The target was the biotin carboxyl carrier protein subunit of acetyl-CoA carboxylase from Peptoniphilaceae, or possibly one domain of it: MILRAPLPGKILRLCFKSGEEVKKGDVLCILESMKMEISISAPIGGVLQWKVDEGAVVMRGEIITAVNPR

The starting antibody Fv, with its heavy (HC) and light (LC) chains each numbered sequentially, was: VH: QVQLVQSGAEVKKPGSSVKVSCKASGYTFSWYYISWVRQAPGQGLEYLGIIAPELNIANYNEKFKGRVTITADKSTSTAYMELSSLRSEDTAVYYCARNDPGVGGIDRAMEVWGQGTMVTVSS VL: DVVMTQSPLSLPVTLGQPASISCRSSQSLVDSSGKTDLYWFQQRPGQSPRRLIYEASKRDSGVPDRFSGSGSGTDFTLKISRVEAEDVGVYYCMQDLELPYTFGQGTKLEIK

Co-folded model of the target and the binder:
Amino acid sequence: MILRAPLPGKILRLCFKSGEEVKKGDVLCILESMKMEISISAPIGGVLQWKVDEGAVVMRGEIITAVNPR
Amino acid sequence: QVQLVQSGAEVKKPGSSVKVSCKASGYTFSWYYISWVRQAPGQGLEYLGIIAPELNIANYNEKFKGRVTITADKSTSTAYMELSSLRSEDTAVYYCARNDPGVGGIDRAMEVWGQGTMVTVSS
Amino acid sequence: DVVMTQSPLSLPVTLGQPASISCRSSQSLVDSSGKTDLYWFQQRPGQSPRRLIYEASKRDSGVPDRFSGSGSGTDFTLKISRVEAEDVGVYYCMQDLELPYTFGQGTKLEIK
Repeated sequence: MILRAPLPGKILRLCFKSGEEVKKGDVLCILESMKMEISISAPIGGVLQWKVDEGAVVMRGEIITAVNPR
Repeated sequence: QVQLVQSGAEVKKPGSSVKVSCKASGYTFSWYYISWVRQAPGQGLEYLGIIAPELNIANYNEKFKGRVTITADKSTSTAYMELSSLRSEDTAVYYCARNDPGVGGIDRAMEVWGQGTMVTVSS
Repeated sequence: DVVMTQSPLSLPVTLGQPASISCRSSQSLVDSSGKTDLYWFQQRPGQSPRRLIYEASKRDSGVPDRFSGSGSGTDFTLKISRVEAEDVGVYYCMQDLELPYTFGQGTKLEIK
């Protein structure tokens, strides 16, 4: 499953490393938008693969990560 | 053309609540943020809070936390600010303003303002 | 909270003369992207505020070029090269470096 940025901003923190298994509801990263910190959570469990680095500036709809169920 | 049109003036008693609306037009509502600012008569501007309508997530000035609730309805392109437990010092003009989260993350605050809503709190 | 301090609070000016308004912040307004998070607003009598300047020095569309912003870090200036009657009102600086957003006290510009 592909996850996209819901709003433009900056990736402040990646909470997991690529290749780690995550569960539904886990906070995957923190997006800063309009100086608000927005938590991006896993919609399903699976293996995480980052498509952006910490500090990346992202546009609305830009791919952030993939979560692939086992 | 981008517009923010607010609800009409209100006269309220102490201890009651007021809910001010801010209807947006001329742009994609969910792409932008709405912030709220007030101005007591003869006084300066004071920030109340901000909402991301896309996510319905708000941040509040701690001075007003517990009394201010900011919401948005994407289906009507309308933001709301509700202030509870009103006091005479809450007498002010309340403004909404549009904040642009930007292209590429370069944000800009308060480009477009509503006309203001006078809220008078008196016995 | 970031404290924004304006001076003067009252500014009587003769028509056609320059005006200058100072704003100081309690901390640097340069964000992590290198952007200076400082704005100037104008509020004419009986009207909503209007944004004049963003990023300390960038003029909004439709703002006359007699308005200019300058400064960096913590010390900022709004200048009006030749004051016109329509410039009467209150001017506010504001920061959006961090929440809550905070305004200066305002500077009332009036014609003497």

All structures and effects described here were computed predictions, and none was confirmed by experiment.

Predicted binding affinity after the swap of LC Ser33 to Met, in CDR-L1, turned out higher than that of the starting design. The serine had made no consistent contact with the target, whereas the methionine packed against target Val57. A long, flexible, nonpolar side chain probably reached a hydrophobic surface that the short, polar serine had left uncovered. This variant became the running best.

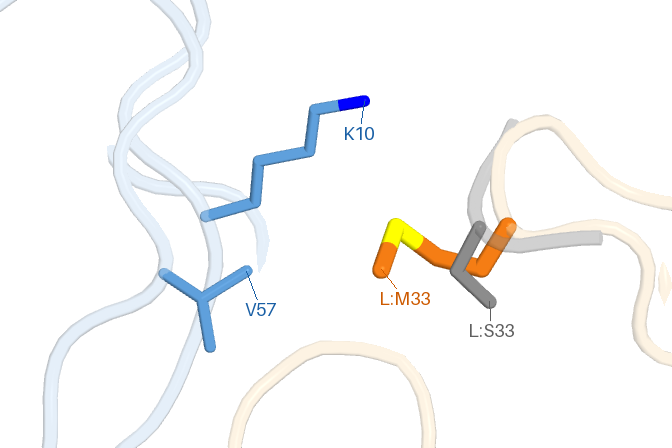
LC Ser33 to Met near target Lys10 and Val57, with the old side chain in gray, the new one in orange and the target residues in blue. In every panel, a dashed line is a polar contact in that particular model; some don't hold up in repeat predictions, and the text doesn't count them.

The modelled effect of swapping HC Ala58 to Tyr, in CDR-H2, was detrimental to binding. Alanine only grazed target Met36, and the much larger tyrosine did no more. Elsewhere, HC Ile57 gained contact with target Ile38, but LC Tyr101 lost its hydrogen bond to the backbone of target Met34. The added bulk may have shifted the interface without supplying useful packing of its own, and the swap was dropped.

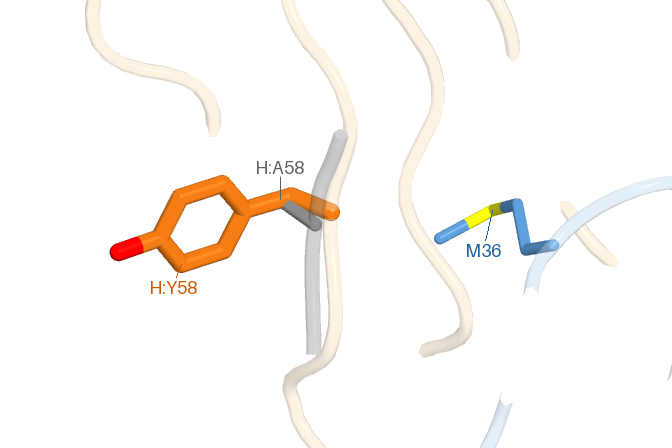
HC Ala58 to Tyr, shown with target Met36.

Swapping HC Tyr33 to Phe, in CDR-H1, appeared beneficial to predicted binding. The tyrosine ring had lain against target Leu7, Ser33, Met34 and Met36, with hydrogen bonds to both the backbone and the side chain of target Ser33. Phenylalanine gave up those bonds and kept the packing. In such largely nonpolar surroundings, the hydrogen bonds may not have repaid the cost of removing water from the hydroxyl group. The swap was carried forward alongside LC Met33.

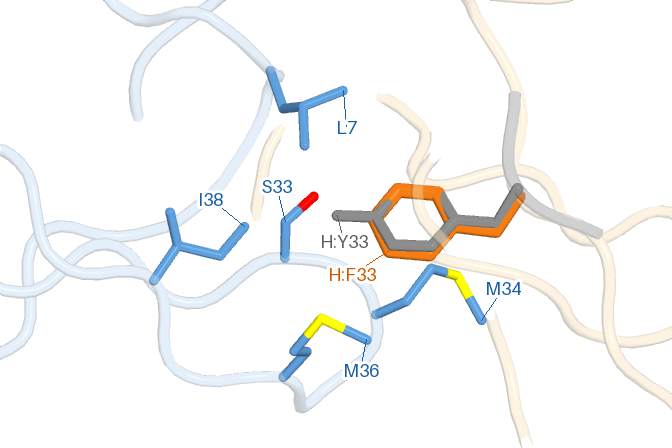
HC Tyr33 to Phe among target Leu7, Ser33, Met34, Met36 and Ile38.

Against the running best, the variant with HC Ser30 to Thr, in CDR-H1, was computed to be roughly equivalent. Serine had brushed target Leu7 and Arg60, and threonine brushed only Leu7, so the extra methyl group apparently found little to do at this edge of the site. The salt bridge between LC Asp96 and target Lys35 was lost with no evident penalty. HC Ser30 was retained.

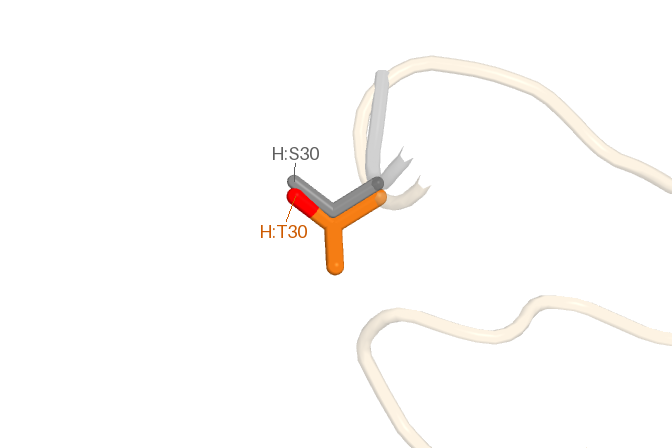
HC Ser30 to Thr, with no target residue near enough to be shown.

With HC Leu55 swapped to Phe in CDR-H2, predicted affinity came out lower. Leucine had rested on target Pro6 and Ile38, and phenylalanine touched Leu7 as well, while HC Ile50 gained contact with target Met36. However, the hydrogen bond from the HC Trp31 backbone to target Arg60 disappeared, as did that from LC Ser32 to target Lys10 and the salt bridge from LC Asp96 to target Lys35. The larger, stiffer ring may have nudged the target away from these polar partners, so that more local packing made for a poorer overall fit. Leucine was kept.

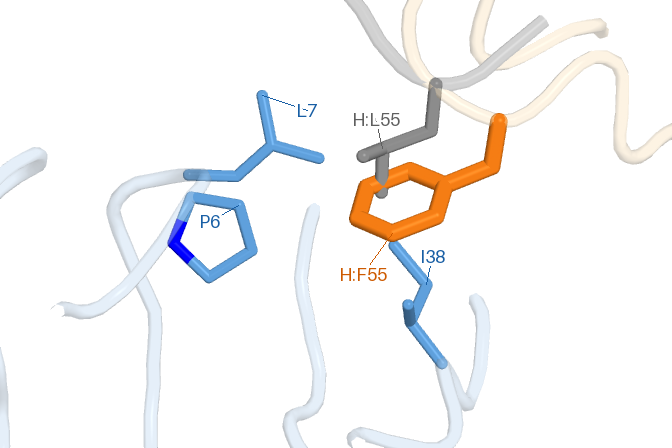
HC Leu55 to Phe beside target Pro6, Leu7 and Ile38.

The joint effect of HC Phe33 to Trp and LC Met33 to Val on modelled binding was strongly detrimental. Tryptophan kept the contacts of the phenylalanine and extended to target Ile38, whereas the shorter valine scarcely reached target Val57. HC Ile57 gained packing against target Met36 and Ile38, but the HC Trp31 backbone lost its bond to target Arg60, and target Lys35 lost both its salt bridge to LC Asp96 and its packing with LC Leu99. Crowding by the indole and the loss of reach toward Val57 were both plausible causes, although their shares could not be separated. Neither swap was kept.

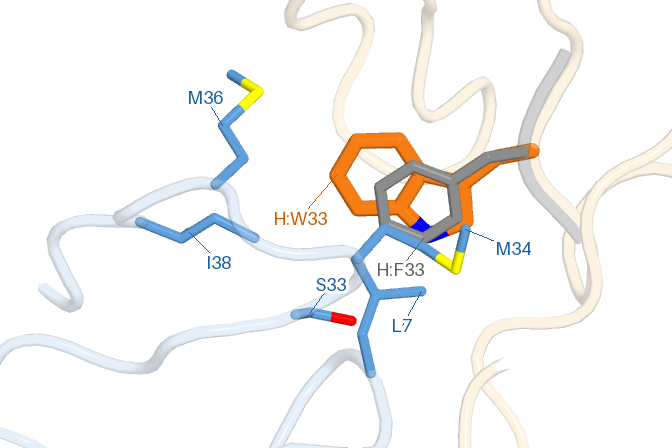
HC Phe33 to Trp among target Leu7, Ser33, Met34, Met36 and Ile38.

HC Phe33 to Tyr, combined with HC Glu111 to Asp in CDR-H3, appeared harmful to predicted binding. The restored tyrosine packed on the same residues as the phenylalanine and recovered its hydrogen bonds to target Ser33. Neither acid at HC position 111 had a lasting contact with the target. The result agreed with the earlier preference for phenylalanine when HC position 33 was changed alone, though an indirect effect of the aspartate could not be excluded. The running best was unchanged.

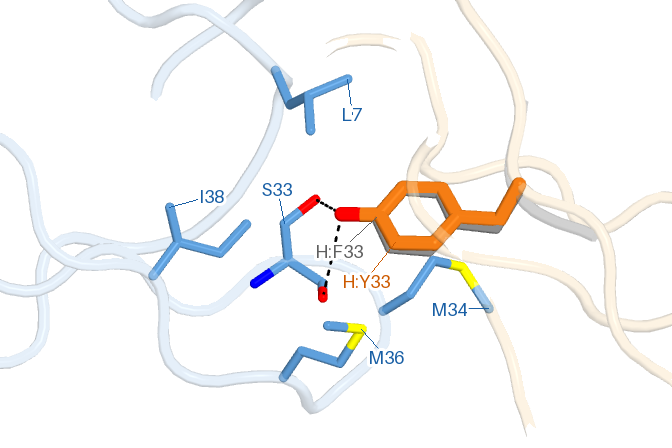
HC Phe33 to Tyr, shown with target Leu7, Ser33, Met34, Met36 and Ile38.

Relative to the running best, the variant carrying HC Pro53 to Ile in CDR-H2 and HC Val103 to Ser in CDR-H3 was predicted to bind better. HC position 53 made no steady contact with the target before or after. HC Val103 had packed against target Met59, which the serine only grazed, and the salt bridge from LC Asp96 to target Lys35 was lost. These contacts did not explain the gain. Replacing proline may have relaxed its loop, or serine may have suited a partly exposed position, but neither swap was tested alone. Both were carried forward in the new running best.

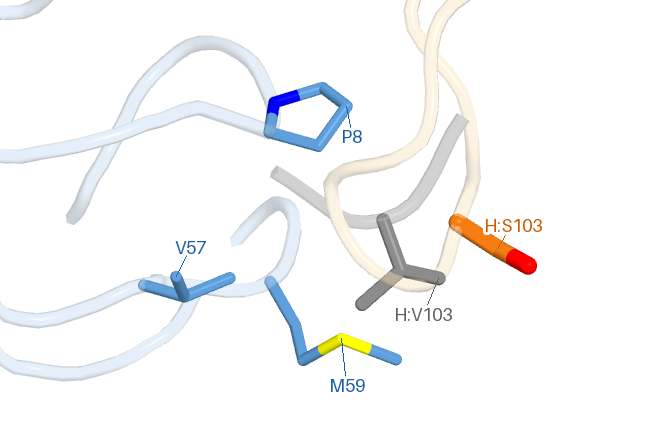
HC Val103 to Ser near target Pro8, Val57 and Met59.

Computed affinity after the swap of HC Asp107 to Ser, in CDR-H3, was essentially unchanged. Aspartate had packed against target Met34 and formed a salt bridge with target Lys35, and serine preserved only the packing. The backbone of LC Leu97 gained a hydrogen bond to the same lysine. That bond, together with acidic LC residues nearby, may have made up for the missing charge. The swap was not adopted.

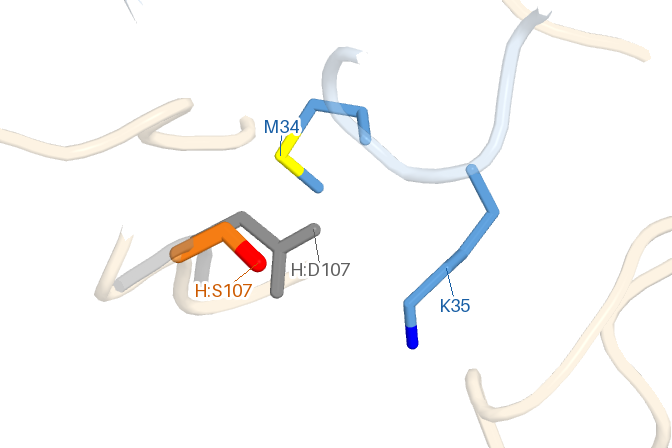
HC Asp107 to Ser beside target Met34 and Lys35.

The predicted effect of HC Gly105 to Ile, also in CDR-H3, was unfavorable to binding. Like glycine, isoleucine merely skimmed target Val57, and HC Phe33 lost its packing against target Met36. Glycine allows backbone shapes that a branched residue resists, so the swap may have strained the loop while burying little new hydrophobic surface. Glycine stayed in place.

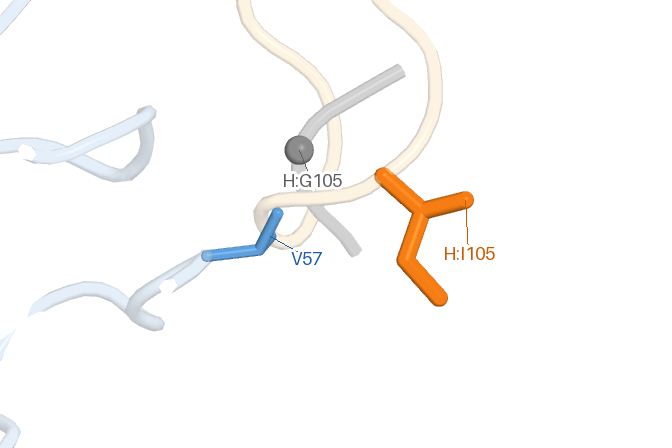
HC Gly105 to Ile, shown with target Val57.

Swapping HC Arg108 to Trp in the same loop appeared inconsequential for modelled binding. Both side chains made only glancing contact with target Met34. An aromatic ring can pack well against methionine, but this position apparently did not place it where it could do so. The running best kept its arginine.

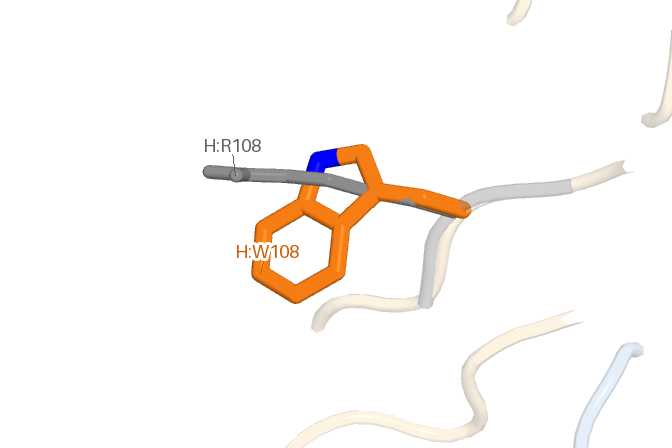
HC Arg108 to Trp, with no target residue close enough to be drawn.

Compared with the running best, HC Ser30 to His in CDR-H1 was predicted to bind about equally well. The faint contacts of serine with target Leu7 and Arg60 disappeared, and histidine formed no stable ones in their place. This suggested that those contacts had contributed little. The swap was set aside.

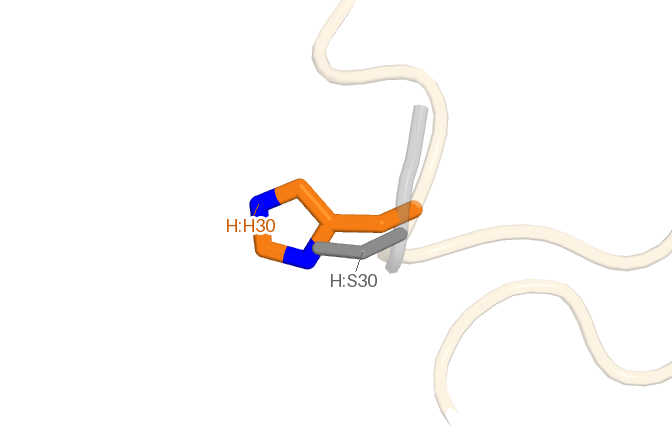
HC Ser30 to His, with no target residue within drawing distance.

Expected affinity following HC Arg108 to Gln, in CDR-H3, remained about the same. Glutamine, like arginine, lay at the fringe of target Met34. Together with the tryptophan variant, this implied that neither the positive charge nor the exact shape of this side chain mattered much to the interface. Arginine was again retained.

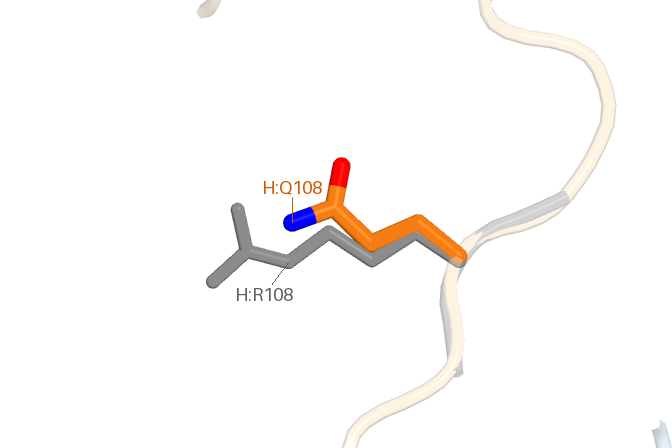
HC Arg108 to Gln, with no target residue near enough to appear.

The effect of HC Asn99 to Leu, in CDR-H3, on computed binding was neutral. Both residues packed against target Met34, and in the variant HC Ile50 and HC Ile57 also settled against target Met36. Leucine is close to asparagine in size and would seem the more natural partner for a methionine, yet neither its nonpolar character nor the added contacts brought a clear gain. Filling the space may have mattered more here than polarity. The swap was not carried forward.

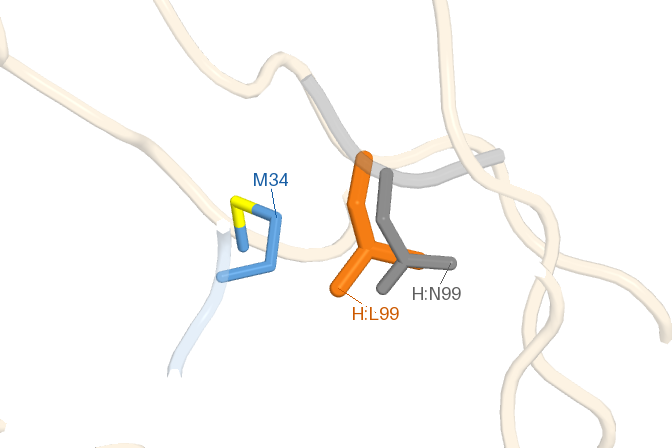
HC Asn99 to Leu beside target Met34.

HC Trp31 to Tyr, in CDR-H1, appeared to make little difference to predicted binding. Either residue lay against target Arg60 and hydrogen-bonded to it through the HC backbone. That bond did not require a particular side chain, and the smaller ring apparently offered the arginine a comparable surface. Tryptophan was kept.

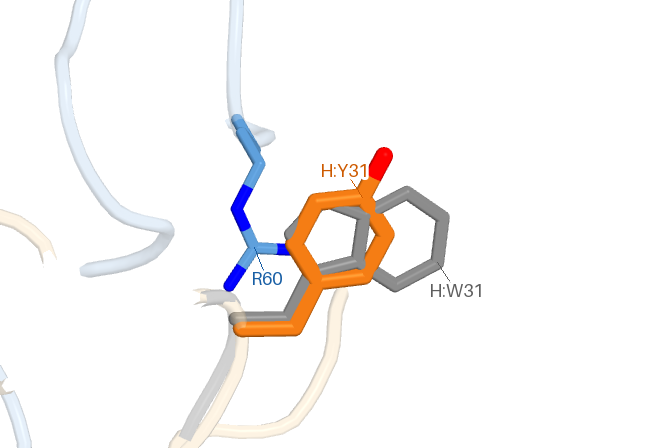
HC Trp31 to Tyr, shown with target Arg60.

Set against the running best, HC Ser30 to Glu was modelled as roughly equivalent. Serine had lightly touched target Leu7 and Arg60, whereas glutamate held no steady contact and formed no salt bridge with the arginine. As with threonine and histidine, the side chain probably lay too far toward the solvent to matter. The running best stood.

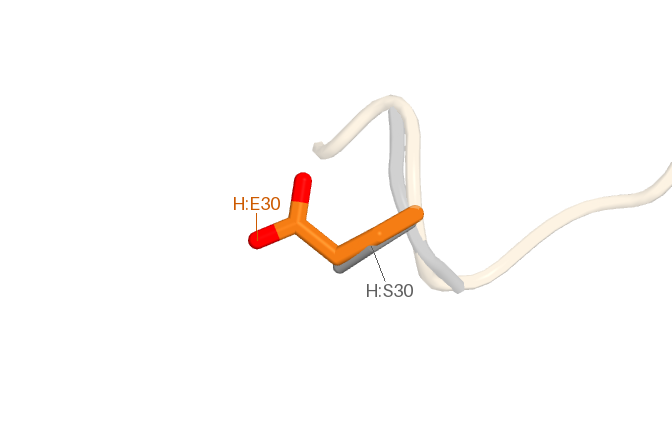
HC Ser30 to Glu, with no target residue close enough to be shown.

The best design overall combined LC Ser33 to Met, HC Tyr33 to Phe, HC Pro53 to Ile and HC Val103 to Ser. It was predicted to bind far better than the starting design, and its interface was modelled with confidence. Its sequence was: VH: QVQLVQSGAEVKKPGSSVKVSCKASGYTFSWYFISWVRQAPGQGLEYLGIIAIELNIANYNEKFKGRVTITADKSTSTAYMELSSLRSEDTAVYYCARNDPGSGGIDRAMEVWGQGTMVTVSS VL: DVVMTQSPLSLPVTLGQPASISCRSSQSLVDSMGKTDLYWFQQRPGQSPRRLIYEASKRDSGVPDRFSGSGSGTDFTLKISRVEAEDVGVYYCMQDLELPYTFGQGTKLEIK

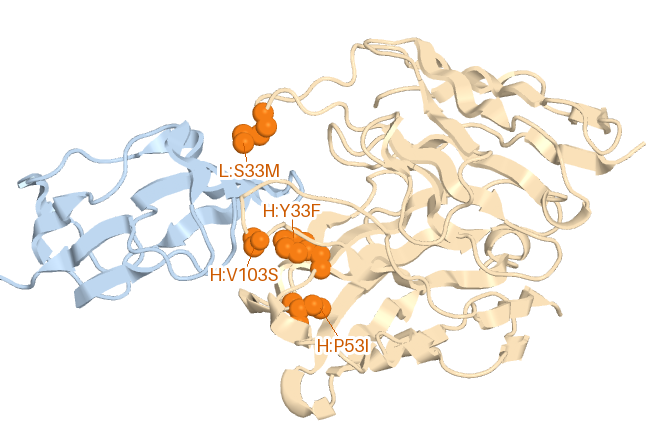
The whole final complex, with the target in pale blue, the binder in pale orange and the side chains that differ from the start as orange spheres.

Taken together, the predictions favored nonpolar side chains of the appropriate size over the target's hydrophobic surface. At HC position 33, facing target Leu7, Ser33, Met34 and Met36, they preferred phenylalanine to tyrosine despite the loss of hydrogen bonds. At HC position 55 they preferred leucine to phenylalanine against target Pro6, Leu7 and Ile38, and at LC position 33 they favored a methionine long enough to reach target Val57. HC Asn99, Pro101 and Asp107 completed the packing around target Met34, with leucine tolerated at HC position 99. HC Ile53 and Ser103 were favored as a pair, for reasons the contacts left open.

Polar contacts surrounded this core in the best model. Target Lys35 formed salt bridges with LC Asp31, LC Asp37 and HC Asp107, bonded to the backbone of LC Asp96 and lay against LC Leu99, although the charge at HC position 107 was dispensable. LC Tyr101 bonded to the backbone of target Met34, LC Ser32 to target Lys10, and the backbone at HC position 31 to target Arg60, against which either tryptophan or tyrosine served. HC positions 30 and 108 accepted every swap tried and rewarded none.

The predictions argued against added bulk at HC positions 55, 58 and 105, and most strongly against tryptophan at HC position 33 paired with valine at LC position 33. Each of those variants lost established contacts elsewhere, so the models favored extra hydrophobic contact where it left the rest of the interface in place.